Mutating a minibinder against TusB

The target is the protein TusB from Gammaproteobacteria.

Target sequence: MLHIIKTVSALEDAMPLCSEQDDILLIEDAVYAANSQHNAFSHLKNRSVFVLESDAQARGIANRISPSLTIVNYSGFVELTAKQDKSLTWD

Starting minibinder: QSLSEEERKELERLIEITKKAIEEMESILEKYKNDPKMREKLENLGIEDLKEMNRKKVEEYEALQ

Modelled complex:
């Protein structure tokens, strides 16, 4: 399952329902959790996590994304949805 | 009424990022125009709505210049 996360608080709501084989995509304000110094980053440890490049760039944090996460553009976003049968959006 | 040099440069950066995102979505829509399965997935993602939202953002940024 792909979990599309739009906010940091939505990440916290989604984590109890994420299994280990699920992909997590951070978009919009959720990209702030991609910094390893952010309080919410601990939720992302040992998870398959992707970060939308354009949202990170617009927020000025692209250079602070943890190297353990994968940065994707919109083409990569579409590939993630094709990989997984289902997606859920958390707001 | 007028923007500082720093504010103008920030708007130009945001415009560039946003236009690049629109171009990416246009390329994706063209790539899959004859693939019914992928067209359904793109529709469910709301790619056309996302593209239009970004076009409106560019218009808003340009209006502030």
């Amino acid at each position: 399952m792909l979990h599309i996360i739009k906010t940091v608080s939505a990440l916290e709501d989604a984590m109890p329902l994420c299994s280990e084989q699920d992909d997590i995509l951070l978009i919009e304000d959720a990209v702030y959790a991609a910094n390893s110094q952010h309080n919410a980053f601990s939720h992302l440890k040992n998870r398959s996590v992707f970060v939308l490049e354009s949202d990170a760039q617009a927020r000025g944090i692209a250079n602070r994304i943890s190297p353990s996460l994968t940065i994707v553009n919109y083409s990569g976003f579409v590939e993630l949805t094709a990989k997984q049968d289902k997606s859920l959006t958390w707001d | 009424q007028s923007l500082s040099e720093e504010e103008r440069k920030e708007l130009e950066r945001l415009i560039e990022i946003t236009k690049k995102a629109i171009e990416e979505m246009e390329s994706i829509l063209e790539k899959y125009k004859n693939d019914p399965k992928m067209r359904e997935k793109l529709e469910n993602l709301g790619i056309e709505d996302l593209k239009e939202m970004n076009r409106k953002k560019v218009e808003e940024y340009e209006a502030l210049q």

Nothing here was measured in the laboratory: the structures and all effects on binding are computational predictions.

1. The first design carried L50F in the binder's third helix, where leucine only grazed the target's Y74. It was predicted to bind more tightly than the start and became the reference, the design on which further mutations were built. F50 lay against target residues I27, Y74 and F77, suggesting that the larger ring reached a hydrophobic patch that leucine had left mostly uncovered.

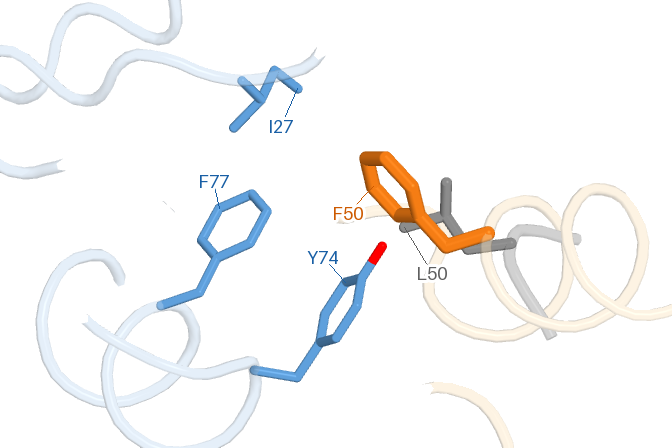
L50F beside target I27, Y74 and F77, with the old side chain in gray, the new one in orange and target residues in blue. Dashes in these pictures mark polar contacts in a single prediction; a bond that most other predictions lack is treated as absent in the text.

2. L42A shortened a leucine in the binder's second helix that rested on target V78. Predicted affinity decreased sharply, and L42 stayed. The binder could not be placed reliably on the target. A likely reason is that alanine withdrew hydrophobic cover from V78 with nothing to compensate.

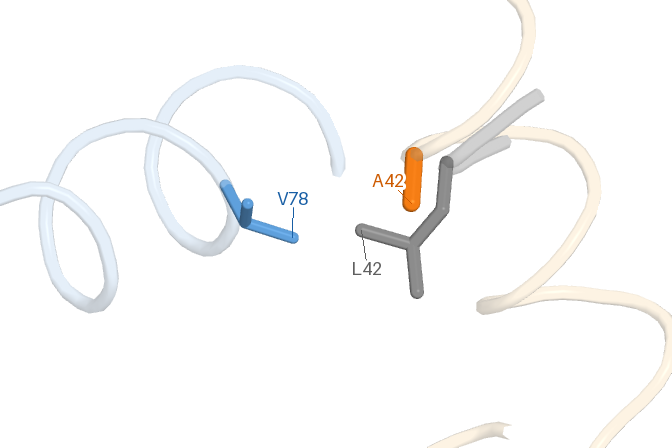
L42A next to target V78.

3. In the first helix, A21T replaced an alanine lying against target Y74. This design scored far below the reference and was dropped. No dependable binding mode emerged. Threonine's branched, polar side chain may have been hard to fit so close to the tyrosine ring, and it is also less suited to a helix.

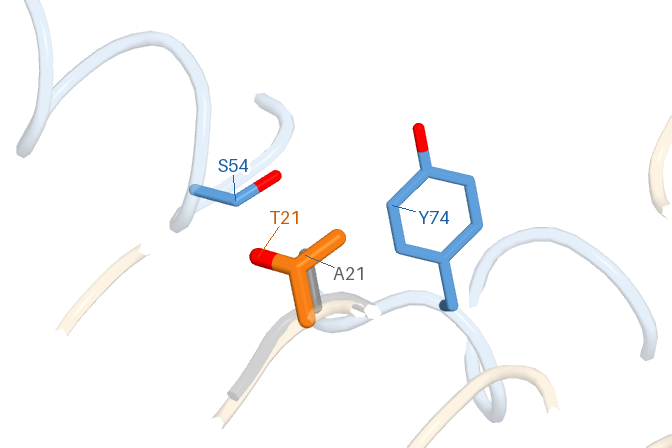
A21T with target S54 and Y74.

4. L42F put an aromatic ring in place of the leucine touching target V78. The predicted effect was negative, so the reference was unchanged. F42 still met V78, while binder Y32 gained contact with V78 and binder K41 with target T81. These added contacts do not explain the decline.

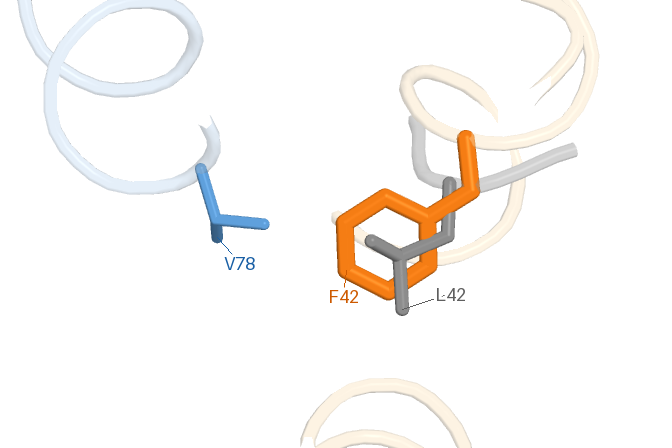
L42F beside target V78.

5. M38L changed a second-helix methionine that sat against target A82. The design was predicted to bind more weakly and was set aside. L38 contacted target V78 instead of A82, an exchange that apparently did not pay in this setting.

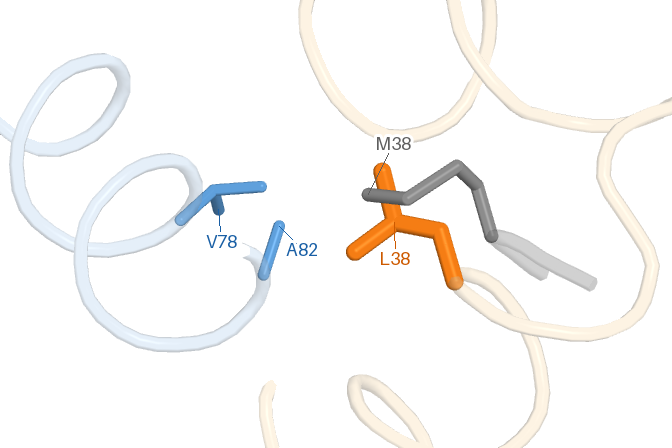
M38L with target V78 and A82.

6. The next design combined A21N, L45I and F50E. On the target, A21 had touched Y74, the loop residue L45 had covered F77 and T81, and F50 had met I27, Y74 and F77. Predicted affinity decreased greatly, and none was kept. The complex was too uncertain to interpret. A charge facing the hydrophobic patch is a plausible cause, although the three effects cannot be separated.

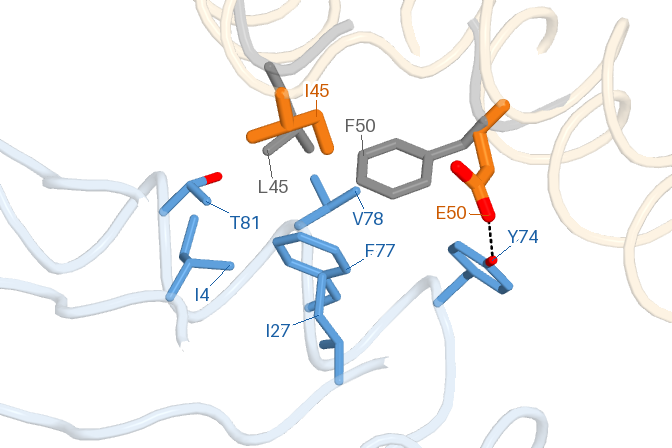
L45I and F50E among target I4, I27, Y74, F77, V78 and T81.

7. I17N altered a first-helix isoleucine nestled against target S54 and Q57. The predicted effect was strongly negative, and I17 remained. No reliable placement was found. Even polar target residues offer carbon atoms for packing, and isoleucine probably covered these better than asparagine could.

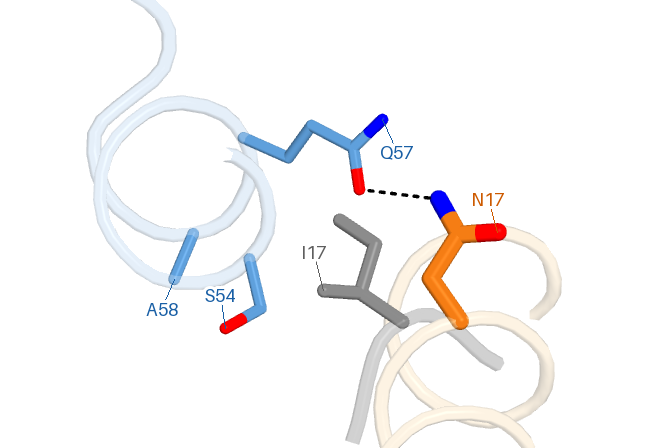
I17N near target S54, Q57 and A58.

8. I17S, A21L, L42W and L45Y were made together. The old residues had contacted, in order, target S54 and Q57; Y74; V78; and F77 and T81. The design scored far below the reference and was discarded. It had no well-defined bound arrangement. Shrinking one contact residue while enlarging three may have spoiled the match between the surfaces.

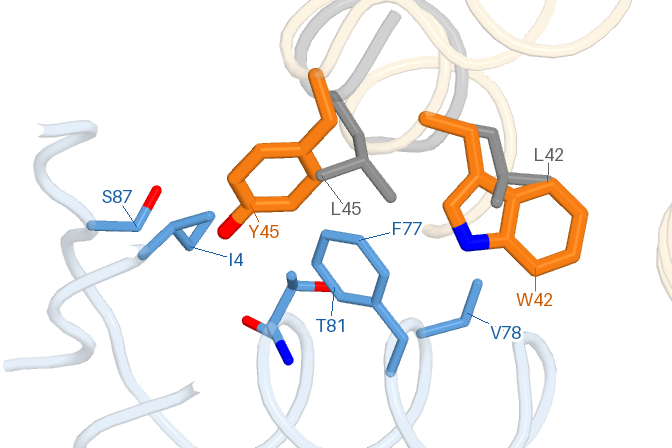
L45Y and L42W, laid onto the earlier design's pose, with target I4, F77, V78, T81 and S87.

9. N54D introduced a negative charge in the third helix, where asparagine only brushed target Y74. Predicted affinity increased, making this the new reference. D54 touched Y74 just as lightly, so direct contacts do not account for the gain. An electrostatic effect is one possibility.

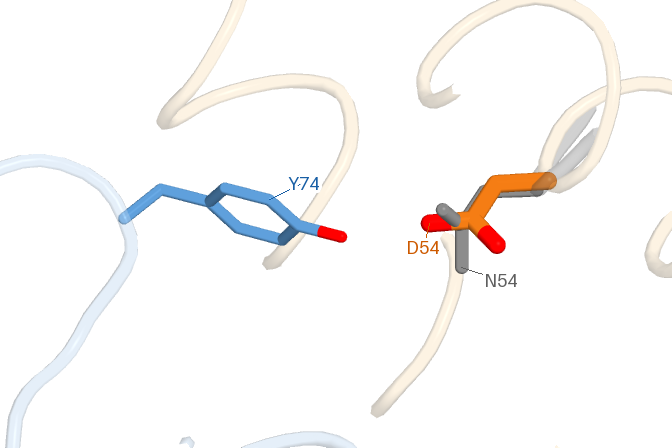
N54D beside target Y74.

10. M38F exchanged the methionine on target A82 for phenylalanine. This design was predicted to bind much more weakly, and the reference kept M38. F38 reached both V78 and A82 on the target, so lost contact was not the explanation. Perhaps the rigid ring fitted awkwardly in this binding orientation.

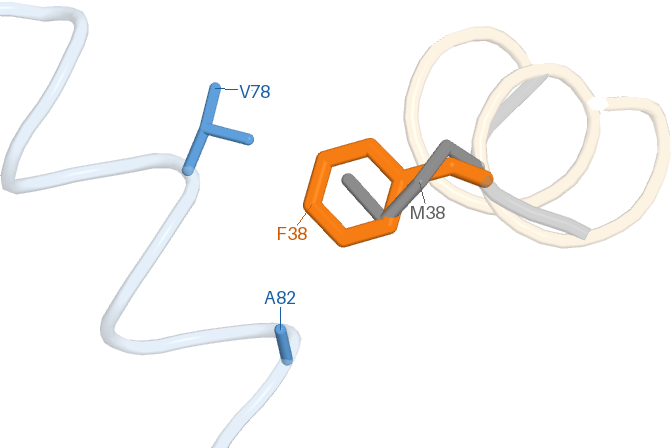
M38F with target V78 and A82.

11. L14I, M25F, L42W and F50E came as a set. In the first helix, L14 had rested on target A58 and M25 on Y74, while L42 met V78 and F50 now met I27 and F77. The predicted effect was large and negative, and the set was rejected. I14 scarcely reached A58, F25 stayed on Y74, and W42 spread over Y74, F77 and V78. Binder I17 lost target S54, and A21 lost Y74. E50 sat beside target E28, where repulsion between like charges may have contributed.

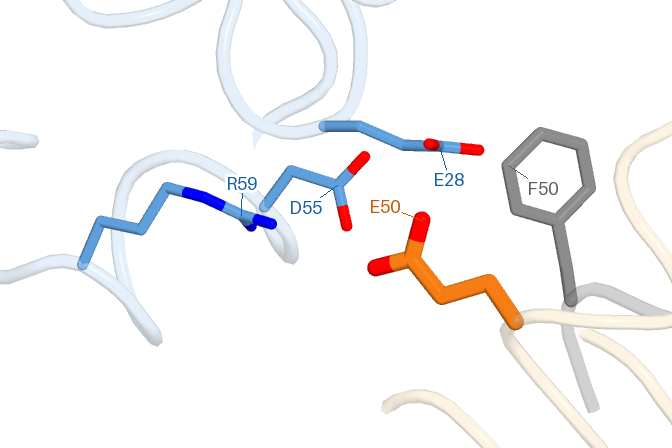
F50E with target E28, D55 and R59, the old binder laid onto the new pose.

12. Another design carried R13L, M38F, I47E and F50W. Binder R13 had hydrogen-bonded to the backbone of target Q57, M38 had touched A82, I47 had skimmed Y74, and F50 had covered I27 and F77. It scored far below the reference, which stood. With no trustworthy complex, the cause is unclear, though leucine cannot make arginine's side-chain hydrogen bond and M38F had already been costly alone.

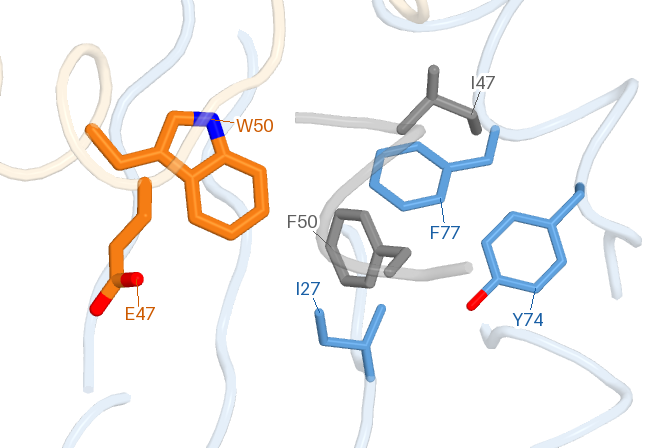
F50W and I47E, laid onto the earlier design's pose, with target I27, Y74 and F77.

13. I17Q, A21G, L45E and D54E touched several parts of the interface. I17 had lain on target S54 and Q57, A21 on Y74, and L45 on F77 and T81, with D54 at the edge of Y74. Predicted affinity decreased steeply, and all four were dropped. The binder's position was unresolved. Making two hydrophobic contacts polar could have contributed, as could a helix-loosening glycine.

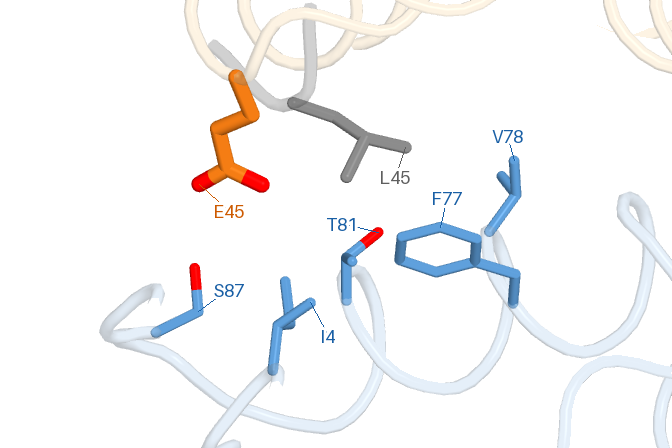
L45E, laid onto the earlier design's pose, with target I4, F77, V78, T81 and S87.

14. D54T alone replaced the aspartate that grazed target Y74. The design was predicted to bind far more weakly, so D54 was retained. No convincing complex formed, which so marginal a contact does not readily explain. The aspartate may have mattered through its charge or its interactions within the binder.

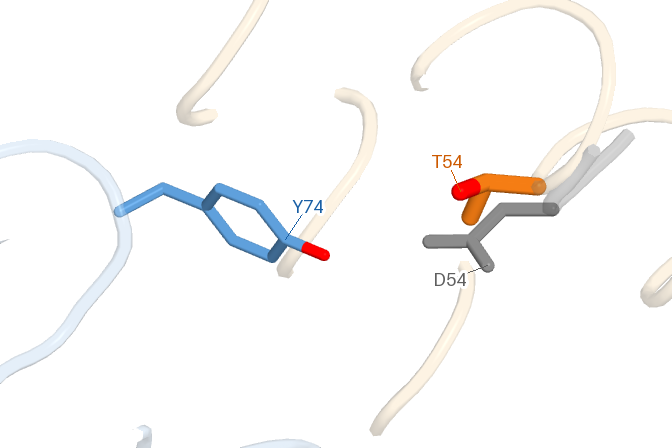
D54T beside target Y74.

15. L14K, M38F and D49E changed one residue in each helix. L14 had contacted target A58 and M38 target A82, while D49 had no lasting target partner. The design scored above the reference and replaced it. The binder shifted: K14 only brushed A58, F38 settled on V78, and E49 still lacked a steady partner. Binder I17, E24 and K41 gained packing on target A58, Y74 and E79, respectively, and E24 moved away from the like-charged target E53, although A21 lost Y74 and F50 lost I27. The shift may explain why F38 was now tolerated, but no single mutation can take the credit.

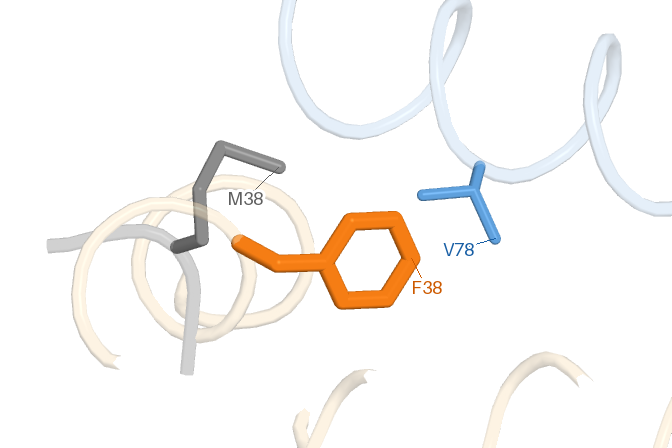
M38F with target V78, the old binder laid onto the new pose.

16. K14L, M25W, N44L and K56L followed. K14 had lightly touched target A58, M25 had lain on Y74, the loop residue N44 had hydrogen-bonded to the backbone of T81 and Q84, and K56 had been near the like-charged target K6. The predicted effect was heavily negative, and nothing was carried forward. No binding mode could be trusted. Losing the asparagine's hydrogen bonds or crowding Y74 might have outweighed any relief of repulsion.

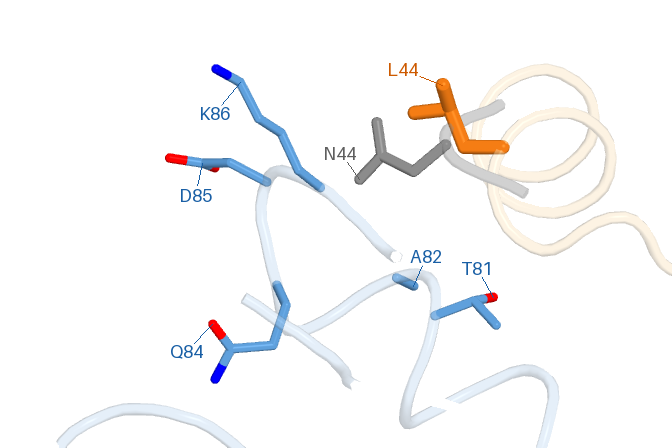
N44L, laid onto the earlier design's pose, with target T81, A82, Q84, D85 and K86.

17. G46P replaced a loop glycine that made no consistent target contact. Predicted affinity decreased by a wide margin, leaving the reference in place. P46 found no steady partner either. Binder L45 gained target V78, but K41 lost its packing on E79, and both K41 and N44 lost hydrogen bonds to T81. Proline's restricted backbone probably reshaped the loop in a way that did not suit these neighbors.

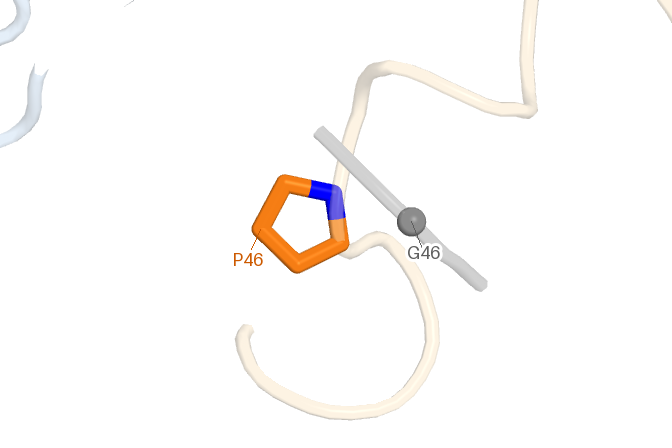
G46P, with the old binder laid onto the new pose and no target residue near enough to draw.

18. E6L, K41R, L42A and G46P were combined. Neither E6, in the first helix, nor G46 had a steady target contact, and L42 lay on target V78. K41 had touched V78, E79 and A82, with a salt bridge to E79 and a hydrogen bond from its backbone to T81. The design was predicted to bind more tightly, and all four mutations entered the reference. L6 had no steady contact, while R41 only grazed A82 and A42 only grazed V78. However, P46 now rested on T81, L45 moved from T81 to V78, and A21 and F50 regained Y74. L42A and G46P had each been very costly alone. Possibly the smaller residue 42 made room for the reshaped loop, though that pair was never tested by itself.

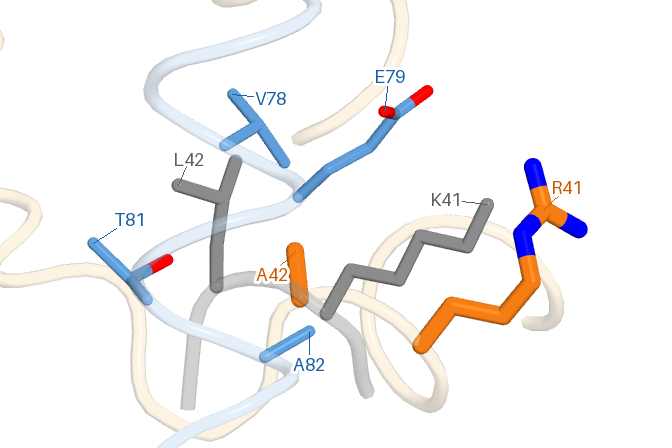
K41R and L42A with target V78, E79, T81 and A82.

19. E49R reversed the charge of a third-helix glutamate that by now hydrogen-bonded to target T89. It scored far below the reference and was not adopted. The binder could no longer be positioned with confidence. Arginine probably could not replace glutamate as a hydrogen-bond acceptor, and the nearby target K6 may have repelled it.

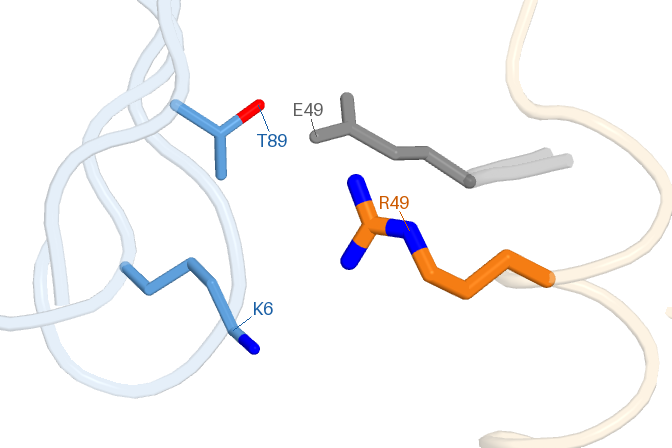
E49R near target K6 and T89.

The best overall was design 18, predicted to bind far more tightly than the start and with a confidently modelled interface. It carried E6L, L14K, M38F, K41R, L42A, G46P, D49E, L50F and N54D.

Final sequence: QSLSELERKELERKIEITKKAIEEMESILEKYKNDPKFRERAENLPIEEFKEMDRKKVEEYEALQ

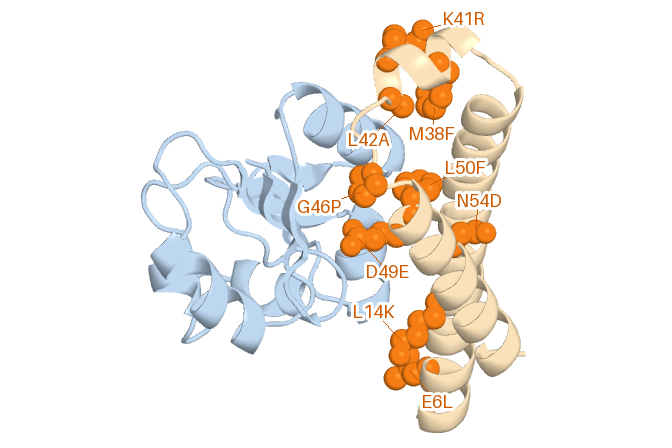
The final complex, with the target in pale blue, the binder in pale orange and side chains that differ from the start as orange spheres.

The predictions favor a binder that covers TusB's I27, Y74, F77 and V78 with well-fitted hydrophobic side chains. In the final design, binder A21, M25, I28, L45, F50 and M53 provided that cover, with E24 also lying against Y74. Single mutations supported phenylalanine at 50, a small alanine at 21, and a nonpolar isoleucine at 17, which faced target S54, Q57 and A58.

Around this core, the predictions favor complementary polar groups. Binder R13 and N44 hydrogen-bonded to the target backbone at Q57 and Q84, E49 bonded to T89, and K56 and K57 formed salt bridges with target E28 and D55. Aspartate was preferred at binder position 54 despite little direct contact.

The predictions argue against asparagine at 17, threonine at 21 or 54, and arginine at 49. Acidic residues facing the hydrophobic patch also looked unfavorable, though they were tried only in combinations. Added bulk and extra contacts were no guarantee of higher predicted affinity. F38, A42 and P46 were accepted only alongside other mutations, so the binder segment facing target V78 to A82 is best treated as a unit.